The starting design was an antibody Fv modelled against a bacterial GIY-YIG domain-containing protein, its VH loops lying across a target strand and nearby helices, its VL loops mostly along the C-terminal tail.

Target sequence: MEWQPCVYILASRRHGTLYVGVTSNLIGRLIQHREGLIPGFTSRYGVHRLVWYDVADTMEAAIHREKQLKRWNRDWKLRLIEEHNPGWDDLALGLGLPPVKESDT

Starting design: VH: QVQLVQSGAEVKKPGSSVKVSCKASGGSISYNAIHWVRQAPGQGLEWMGIIVARLRFTYYNQRFKGRVTITADESTSTAYMELSSLRSEDTAVYYCARPEPNEPQGYTLAVWGQGTLVTVSS VL: DIVMTQTPLSLSVTPGQPASISCRSSQSFLHSNGKTYLHWYLQKPGQSPQLLIYEVSNRFSGVPDRFSGSGSGTDFTLKISRVEAEDVGVYYCMQLSPLTATFGQGTKLEIK

Co-folded model of the target and the binder:
Amino acid sequence: MEWQPCVYILASRRHGTLYVGVTSNLIGRLIQHREGLIPGFTSRYGVHRLVWYDVADTMEAAIHREKQLKRWNRDWKLRLIEEHNPGWDDLALGLGLPPVKESDT
Amino acid sequence: QVQLVQSGAEVKKPGSSVKVSCKASGGSISYNAIHWVRQAPGQGLEWMGIIVARLRFTYYNQRFKGRVTITADESTSTAYMELSSLRSEDTAVYYCARPEPNEPQGYTLAVWGQGTLVTVSS
Amino acid sequence: DIVMTQTPLSLSVTPGQPASISCRSSQSFLHSNGKTYLHWYLQKPGQSPQLLIYEVSNRFSGVPDRFSGSGSGTDFTLKISRVEAEDVGVYYCMQLSPLTATFGQGTKLEIK
């Protein structure tokens, strides 16, 4: 499937700050986040670790799912993440992307 | 530790197809890319393609375009590689491999299956 | 498209002597995080490839310290300080890009 409507969750660390996003190109979007090419919340707070994602059949469905997840309380998001990623691993490594750069401070 | 266990050796006729399985034990394939690599007798390693099951994403080495299909079944943690229109030069050992993201060597192909010999002969 | 070129393609070594294998890439692939994803594998006779060295110079768990990796830019080297009988096999360098992998041709190491 060449289209990849995806909803995803980034985290700063295990049980850290969460960011919910949506994209049609997850790998390209992750590169943009990790290179600091998307100004704002994730770059300001170092929220780069991919801890969960799922595909949808359409961008409309992915956007609907994104809005749903943004309304969920934190405990529901944590359970969603931990269902298949209990270690809060950076799932981008499994996509063939290198690890994020460590902070100097 | 995740292990990759592949299906057994096969003998095939030219013009037929083969489907090799690669089952991940001790873990899931949903979030982890599975790569396929082959090695003809006396030859080097040749990368064939990749699948990321949860992303429904595949990418193939252009040398195999049109003949290779990589699929996955998340419920059984099994990836498959199918090569069609087999020729004698497709005789090779076929490997699956994946990264081990939680280890210091995460961005590598650290985990390899045992290999599957496919012999194409009349 | 990155091409990985190994030299030599074959190496015959007396036990206890050093060995050196070169790997050259057609272009630099230094990642923006400061790392170079150049790895070395050993394929012993009849076995699957096994990781020896990751990210240029880091030994994988259980790999003896007689194996070392070095290099930068486009030129990389694997060294074995004292070759032993269990070191026979084919050595591959490999470059890992997002979603793809590229292997060198391999270097066959034999005991003289």

All structures and binding effects described here were predicted by computer; none was measured. Numbering is sequential along each chain. Binder residues carry VH or VL, and unprefixed residues belong to the target.

In CDR-H2, VH Leu55 rested against Gln4, Leu26, Ile27 and Tyr53. VH Tyr31 also met Tyr53, while VH Ala33 shared a backbone hydrogen bond with Gly94. VH Tyr107 and the VL loops lined the tail from Gly96 to Lys101.

The first mutant, VH L55W, was inferior by the score. Leucine had occupied a largely hydrophobic patch, whereas the tryptophan mutant could not be placed reliably. Its double ring may have been too bulky.

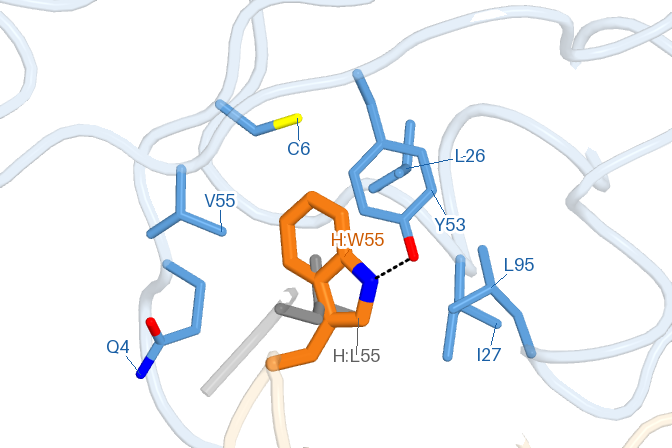
VH L55W is shown with the old side chain gray, the new one orange and target residues, including Leu26, Ile27 and Tyr53, blue. Only one of the repeated predictions is pictured each time, with dashes for its possible hydrogen bonds; the text goes by what most predictions agree on, which may be fewer bonds.

Combining VH A33Y with VH R54V gave a far inferior mutant. The alanine had bonded to Gly94 and the arginine had leaned on Tyr53. No dependable pose emerged, and neither replacement could be blamed individually.

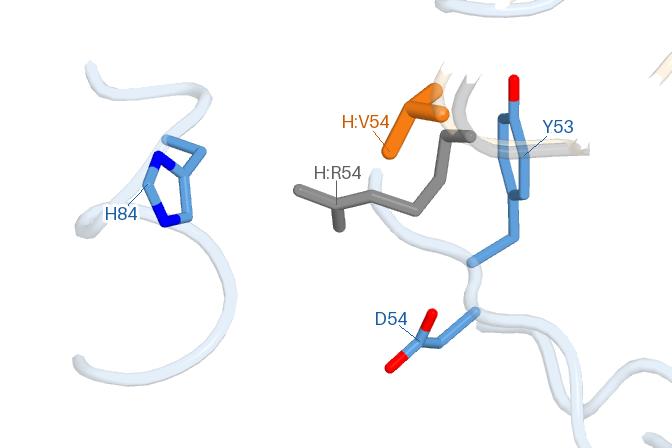
VH R54V is laid onto the earlier pose beside Tyr53, Asp54 and His84.

VH Y107L with VL Y37I scored about level with the incumbent, still the starting design. Leucine touched Gly96 but lost tyrosine's hydrogen bond there and its packing against Leu97 and Pro98; isoleucine let go of Pro98 and Pro99. New contacts elsewhere, including with Met1 and Trp3, may have compensated.

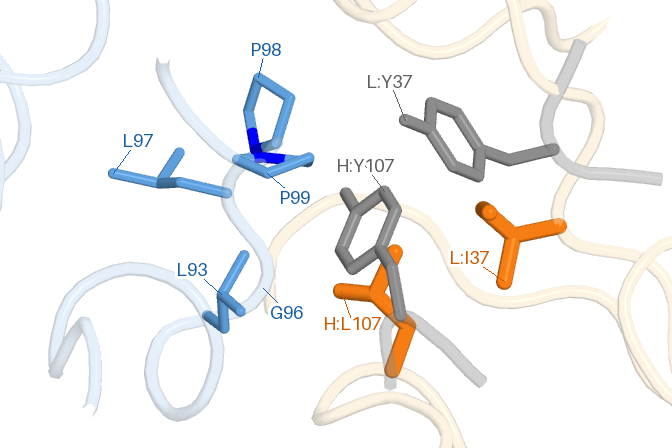
VH Y107L and VL Y37I appear with Gly96 through Pro99.

VH Y107E proved inferior by the score. Tyrosine had covered Gly96, Leu97 and Pro98, and the mutant had no trustworthy pose. A carboxylate probably suited this nonpolar stretch poorly, since burying charge costs favorable interactions with water.

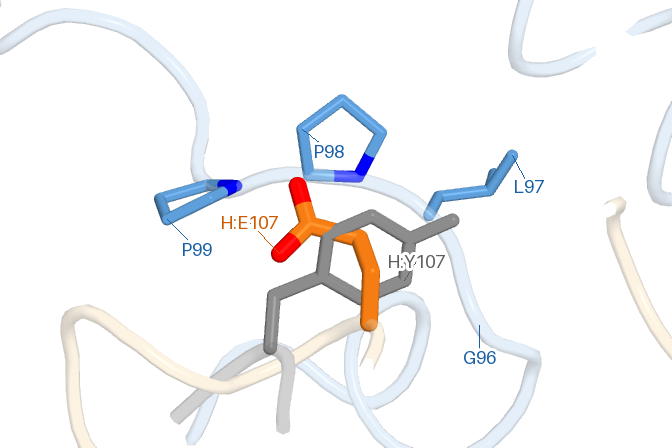
VH Y107E is drawn beside Gly96, Leu97 and Pro98.

VH L55Y left the score essentially unchanged and was not kept. Tyrosine retained leucine's partners and added Cys6 and Leu95. The patch apparently accommodated a single ring, though extra contacts brought no predicted advantage.

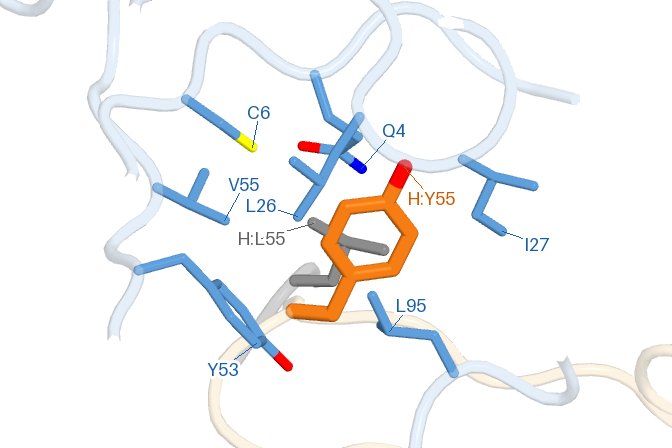
VH L55Y sits among Cys6, Leu26, Ile27, Tyr53 and Leu95.

VH Y31N was far superior by the score and became the incumbent. In CDR-H1, tyrosine had packed against Tyr53 and Leu91 and bonded to the Tyr53 backbone. Asparagine gave up Leu91 but still touched and hydrogen-bonded to Tyr53, suggesting that a compact polar group fitted better. Elsewhere, VH Phe57 reached Met1, and VH Tyr107 lost its Gly96 hydrogen bond.

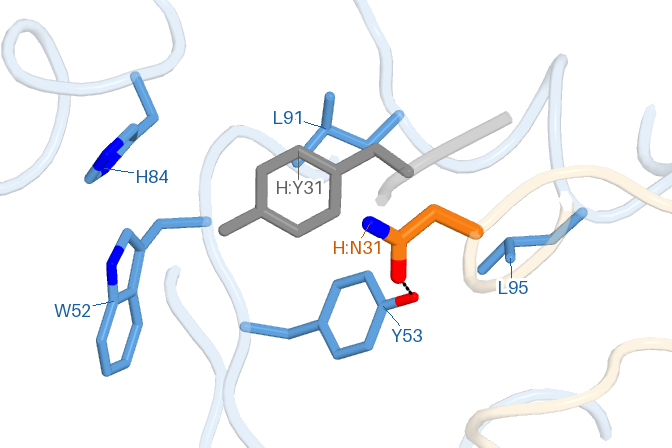
VH Y31N appears near Tyr53, His84 and Leu91.

The pairing of VH L55G and VL Y37A was far inferior. It stripped away side chains covering two areas, Leu26, Ile27, Tyr53 and Leu95 for VH and Pro98 and Pro99 for VL, and left the pose uncertain. Lost hydrophobic packing was a plausible cause, with each replacement's share unknown.

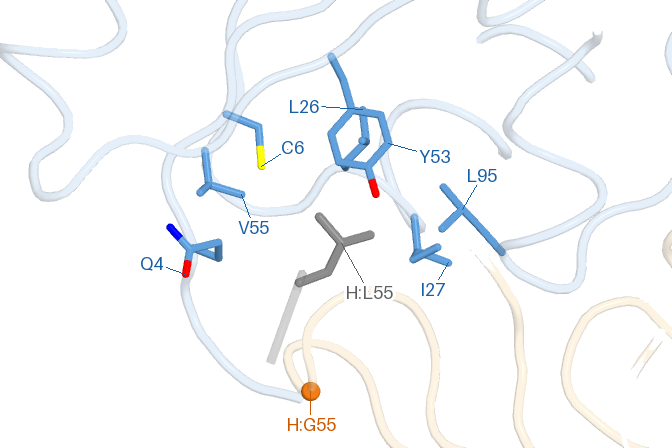
VH L55G is overlaid on the earlier pose near Leu26, Ile27 and Tyr53.

By the score, VH V52Q was inferior. Glutamine kept valine's contact with Leu95, bonded to that residue's backbone and reached Ile27. These gains did not explain the result; perhaps burying a polar amide cost more than the bond returned.

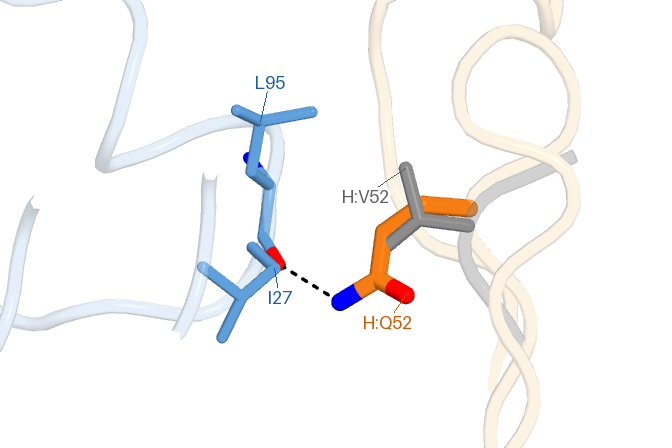
VH V52Q is shown with Ile27 and Leu95.

Two CDR-H3 replacements, VH P101W and VH N102H, roughly tied with the incumbent and were dropped. Tryptophan kept proline's contact with Leu93 but not Gly94, and histidine lost asparagine's glancing touch on Asp89. The restored bond between VH Tyr107 and Gly96 may have offset this.

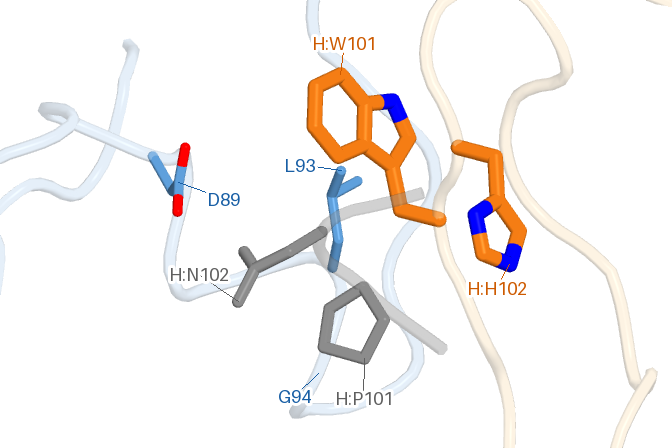
VH P101W and VH N102H appear beside Asp89, Leu93 and Gly94.

VH G106K was superior by the score and was carried forward. Like glycine, lysine only grazed Leu93, so the benefit was probably indirect, through the shape of CDR-H3. VH Gln105 now met Asp89, and both VH Tyr107 and VL Leu99 bonded to the Gly96 backbone, although VH Pro101 left Leu93.

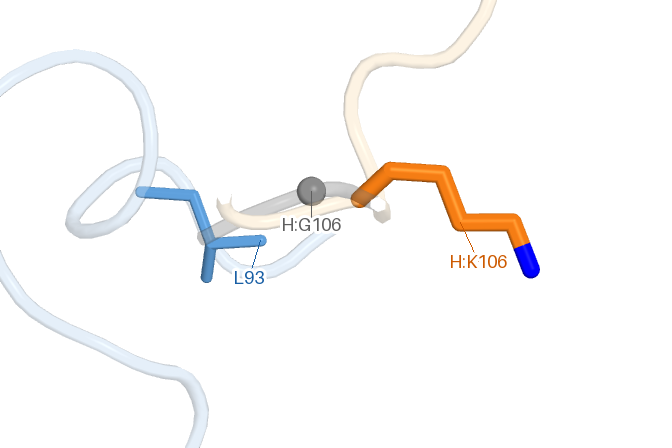
VH G106K is drawn next to Leu93.

The VH R56W mutant came out inferior. In the incumbent, this CDR-H2 arginine hydrogen-bonded to Gln4. Tryptophan merely lay against that residue, apparently a poor exchange for the polar interaction.

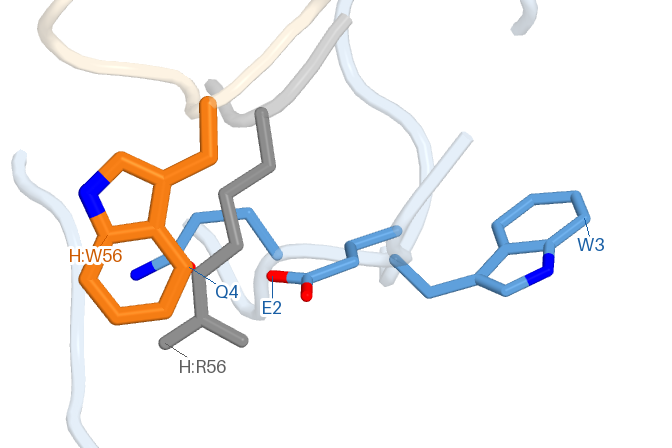
VH R56W appears with Glu2, Trp3 and Gln4.

VH I50L made no appreciable difference, so the incumbent stood. Isoleucine had scarcely reached Gly96 and leucine made no lasting contact, consistent with a conservative change at the interface's margin.

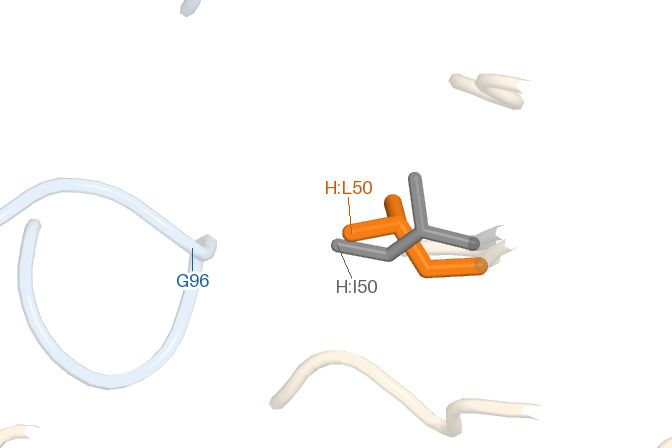
VH I50L is shown near Gly96.

With VH R56T, the design was inferior by the score. Threonine touched Glu2 but lacked the bond to Gln4. Since both a large and a small replacement had fallen short, arginine's reach and hydrogen bonding, or its charge, seemed to matter.

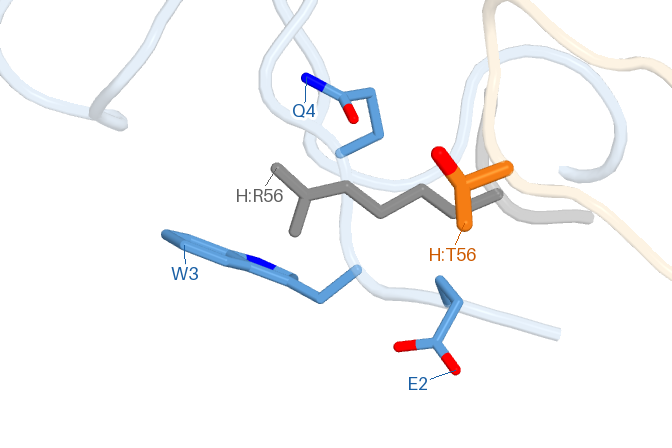
VH R56T is drawn with Glu2, Trp3 and Gln4.

VH Y107W was on a par with the incumbent and was not adopted. Tryptophan kept tyrosine's packing, added Leu93 and Pro99, and bonded to the backbone of Leu97 instead of Gly96. Either aromatic seemed to suit the tail.

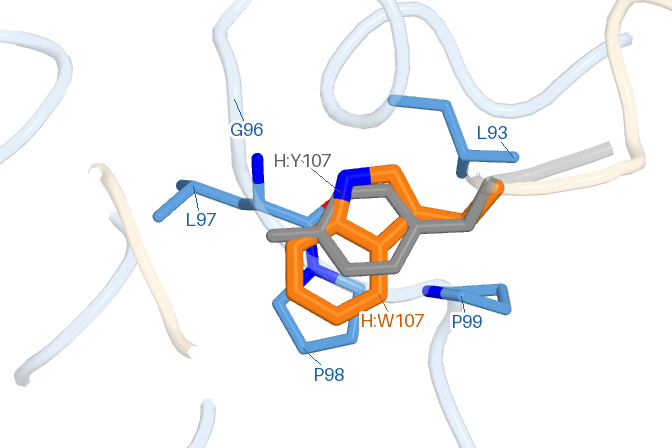
VH Y107W appears alongside Leu93 and Gly96 through Pro99.

Together, VH R54A and VH R56L were far inferior by the score. VH Arg54 had formed a salt bridge with Asp54 and touched Val55, while VH Arg56 had bonded to Gln4. Nonpolar side chains could supply neither polar link, which may explain why no convincing pose was found.

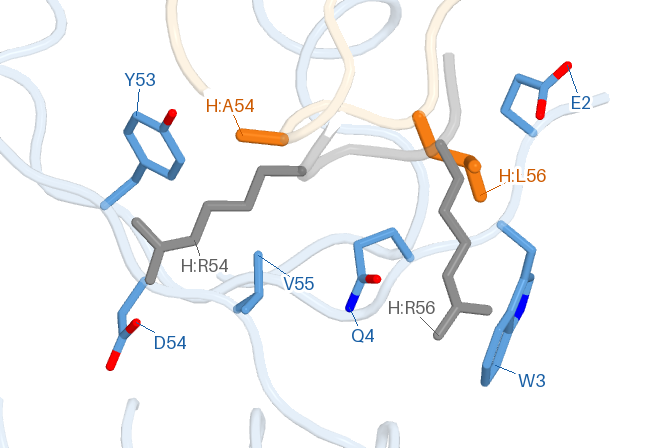
VH R54A and VH R56L are laid onto the earlier pose near Gln4, Asp54 and Val55.

VH N31W plus VH L55Y yielded a far inferior design. Tryptophan traded asparagine's hydrogen bond for packing against Tyr53 and His84. Tyrosine added Gln4, Cys6 and a bond to the Leu26 backbone. Suspicion fell on the tryptophan because VH L55Y alone had been neutral, but that was in an earlier background.

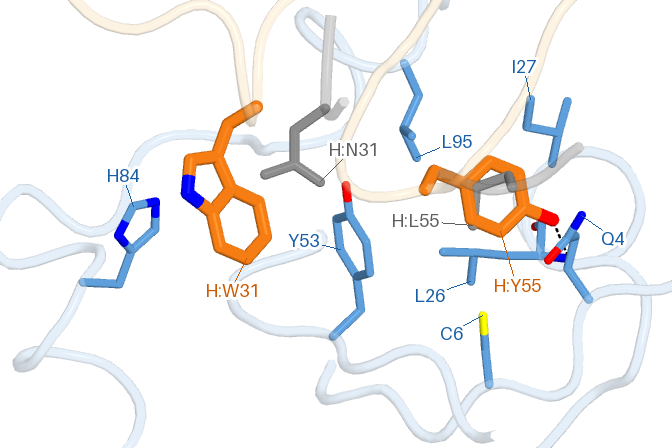
VH N31W and VH L55Y are shown with Leu26, Ile27, Tyr53 and His84.

The score rated VH F57T inferior. Threonine still touched Ile27, as phenylalanine had, but presumably covered it less well. VH Gln105 also lost Asp89 amid other shifts, so the cause may not have been local.

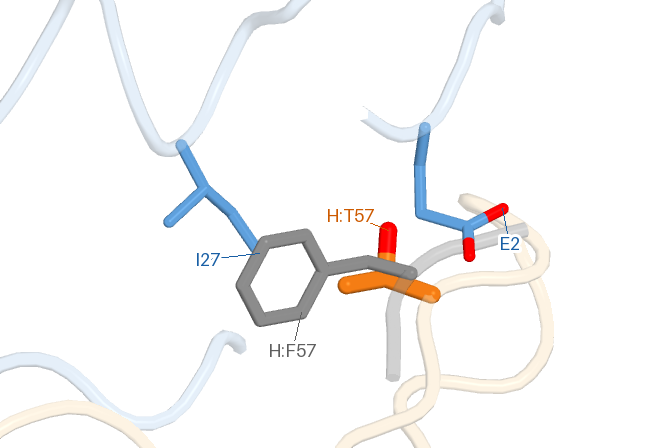
VH F57T appears beside Glu2 and Ile27.

VH P99I with VL N33D was superior by the score and took over as incumbent. Isoleucine packed against Leu93, which proline had only brushed. In CDR-L1, aspartate exchanged asparagine's bond to the Pro99 backbone and contact with Val100 for contact with Lys101. Better hydrophobic cover or charge attraction could have helped, though no salt bridge appeared and neither replacement was tested alone.

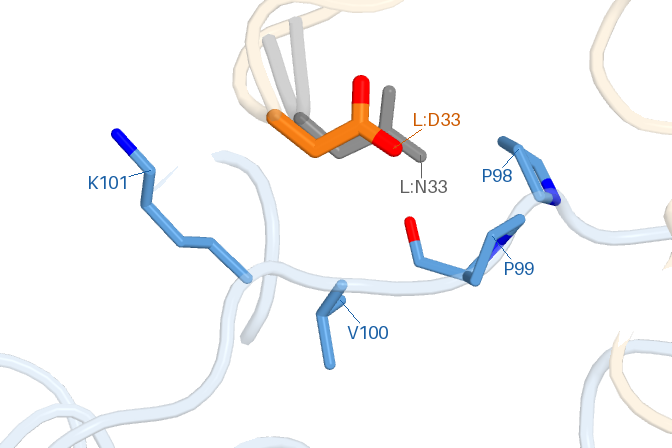
VL N33D is drawn with Pro98 through Lys101.

This was the best design overall, far superior to the start by the score, and it carried VH Y31N, VH P99I, VH G106K and VL N33D.

Final design: VH: QVQLVQSGAEVKKPGSSVKVSCKASGGSISNNAIHWVRQAPGQGLEWMGIIVARLRFTYYNQRFKGRVTITADESTSTAYMELSSLRSEDTAVYYCARIEPNEPQKYTLAVWGQGTLVTVSS VL: DIVMTQTPLSLSVTPGQPASISCRSSQSFLHSDGKTYLHWYLQKPGQSPQLLIYEVSNRFSGVPDRFSGSGSGTDFTLKISRVEAEDVGVYYCMQLSPLTATFGQGTKLEIK

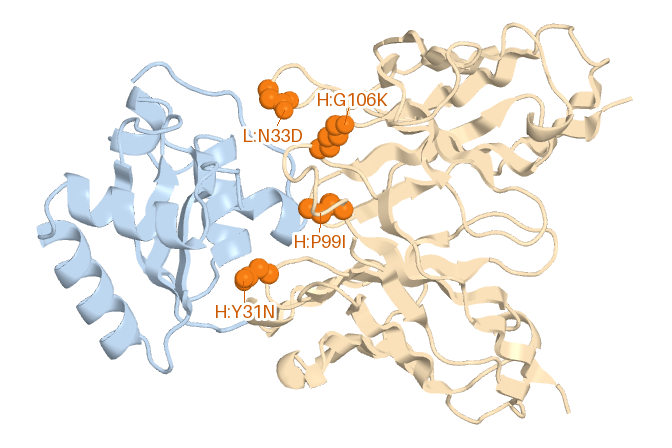
The final complex shows the target in pale blue, the binder in pale orange and side chains differing from the start as orange spheres.

The predictions favored a hydrophobic center with polar edges. VH Val52, VH Leu55 and VH Phe57 covered the patch formed by Leu26, Ile27, Tyr53 and Leu95, with tyrosine tolerated at VH 55. Around it, the preferred residues were a compact hydrogen-bonding asparagine at VH 31 for Tyr53, and arginines at VH 54 and VH 56, near Asp54 and the target's N-terminus respectively.

Toward the tail, the favored design made backbone hydrogen bonds from VH Ala33 to Gly94 and from VL Leu99 to Gly96, and laid VH Tyr107 and VL Tyr37 against Pro98 and Pro99. Lysine was preferred over glycine at VH 106, and hydrophobic VH Ile99 and acidic VL Asp33 were favored as a pair. Predicted binding suffered with large aromatics at VH 31, tryptophan at VH 55, polar replacements at VH 52 or VH 57, loss of arginine at VH 56, and negative charge at VH 107.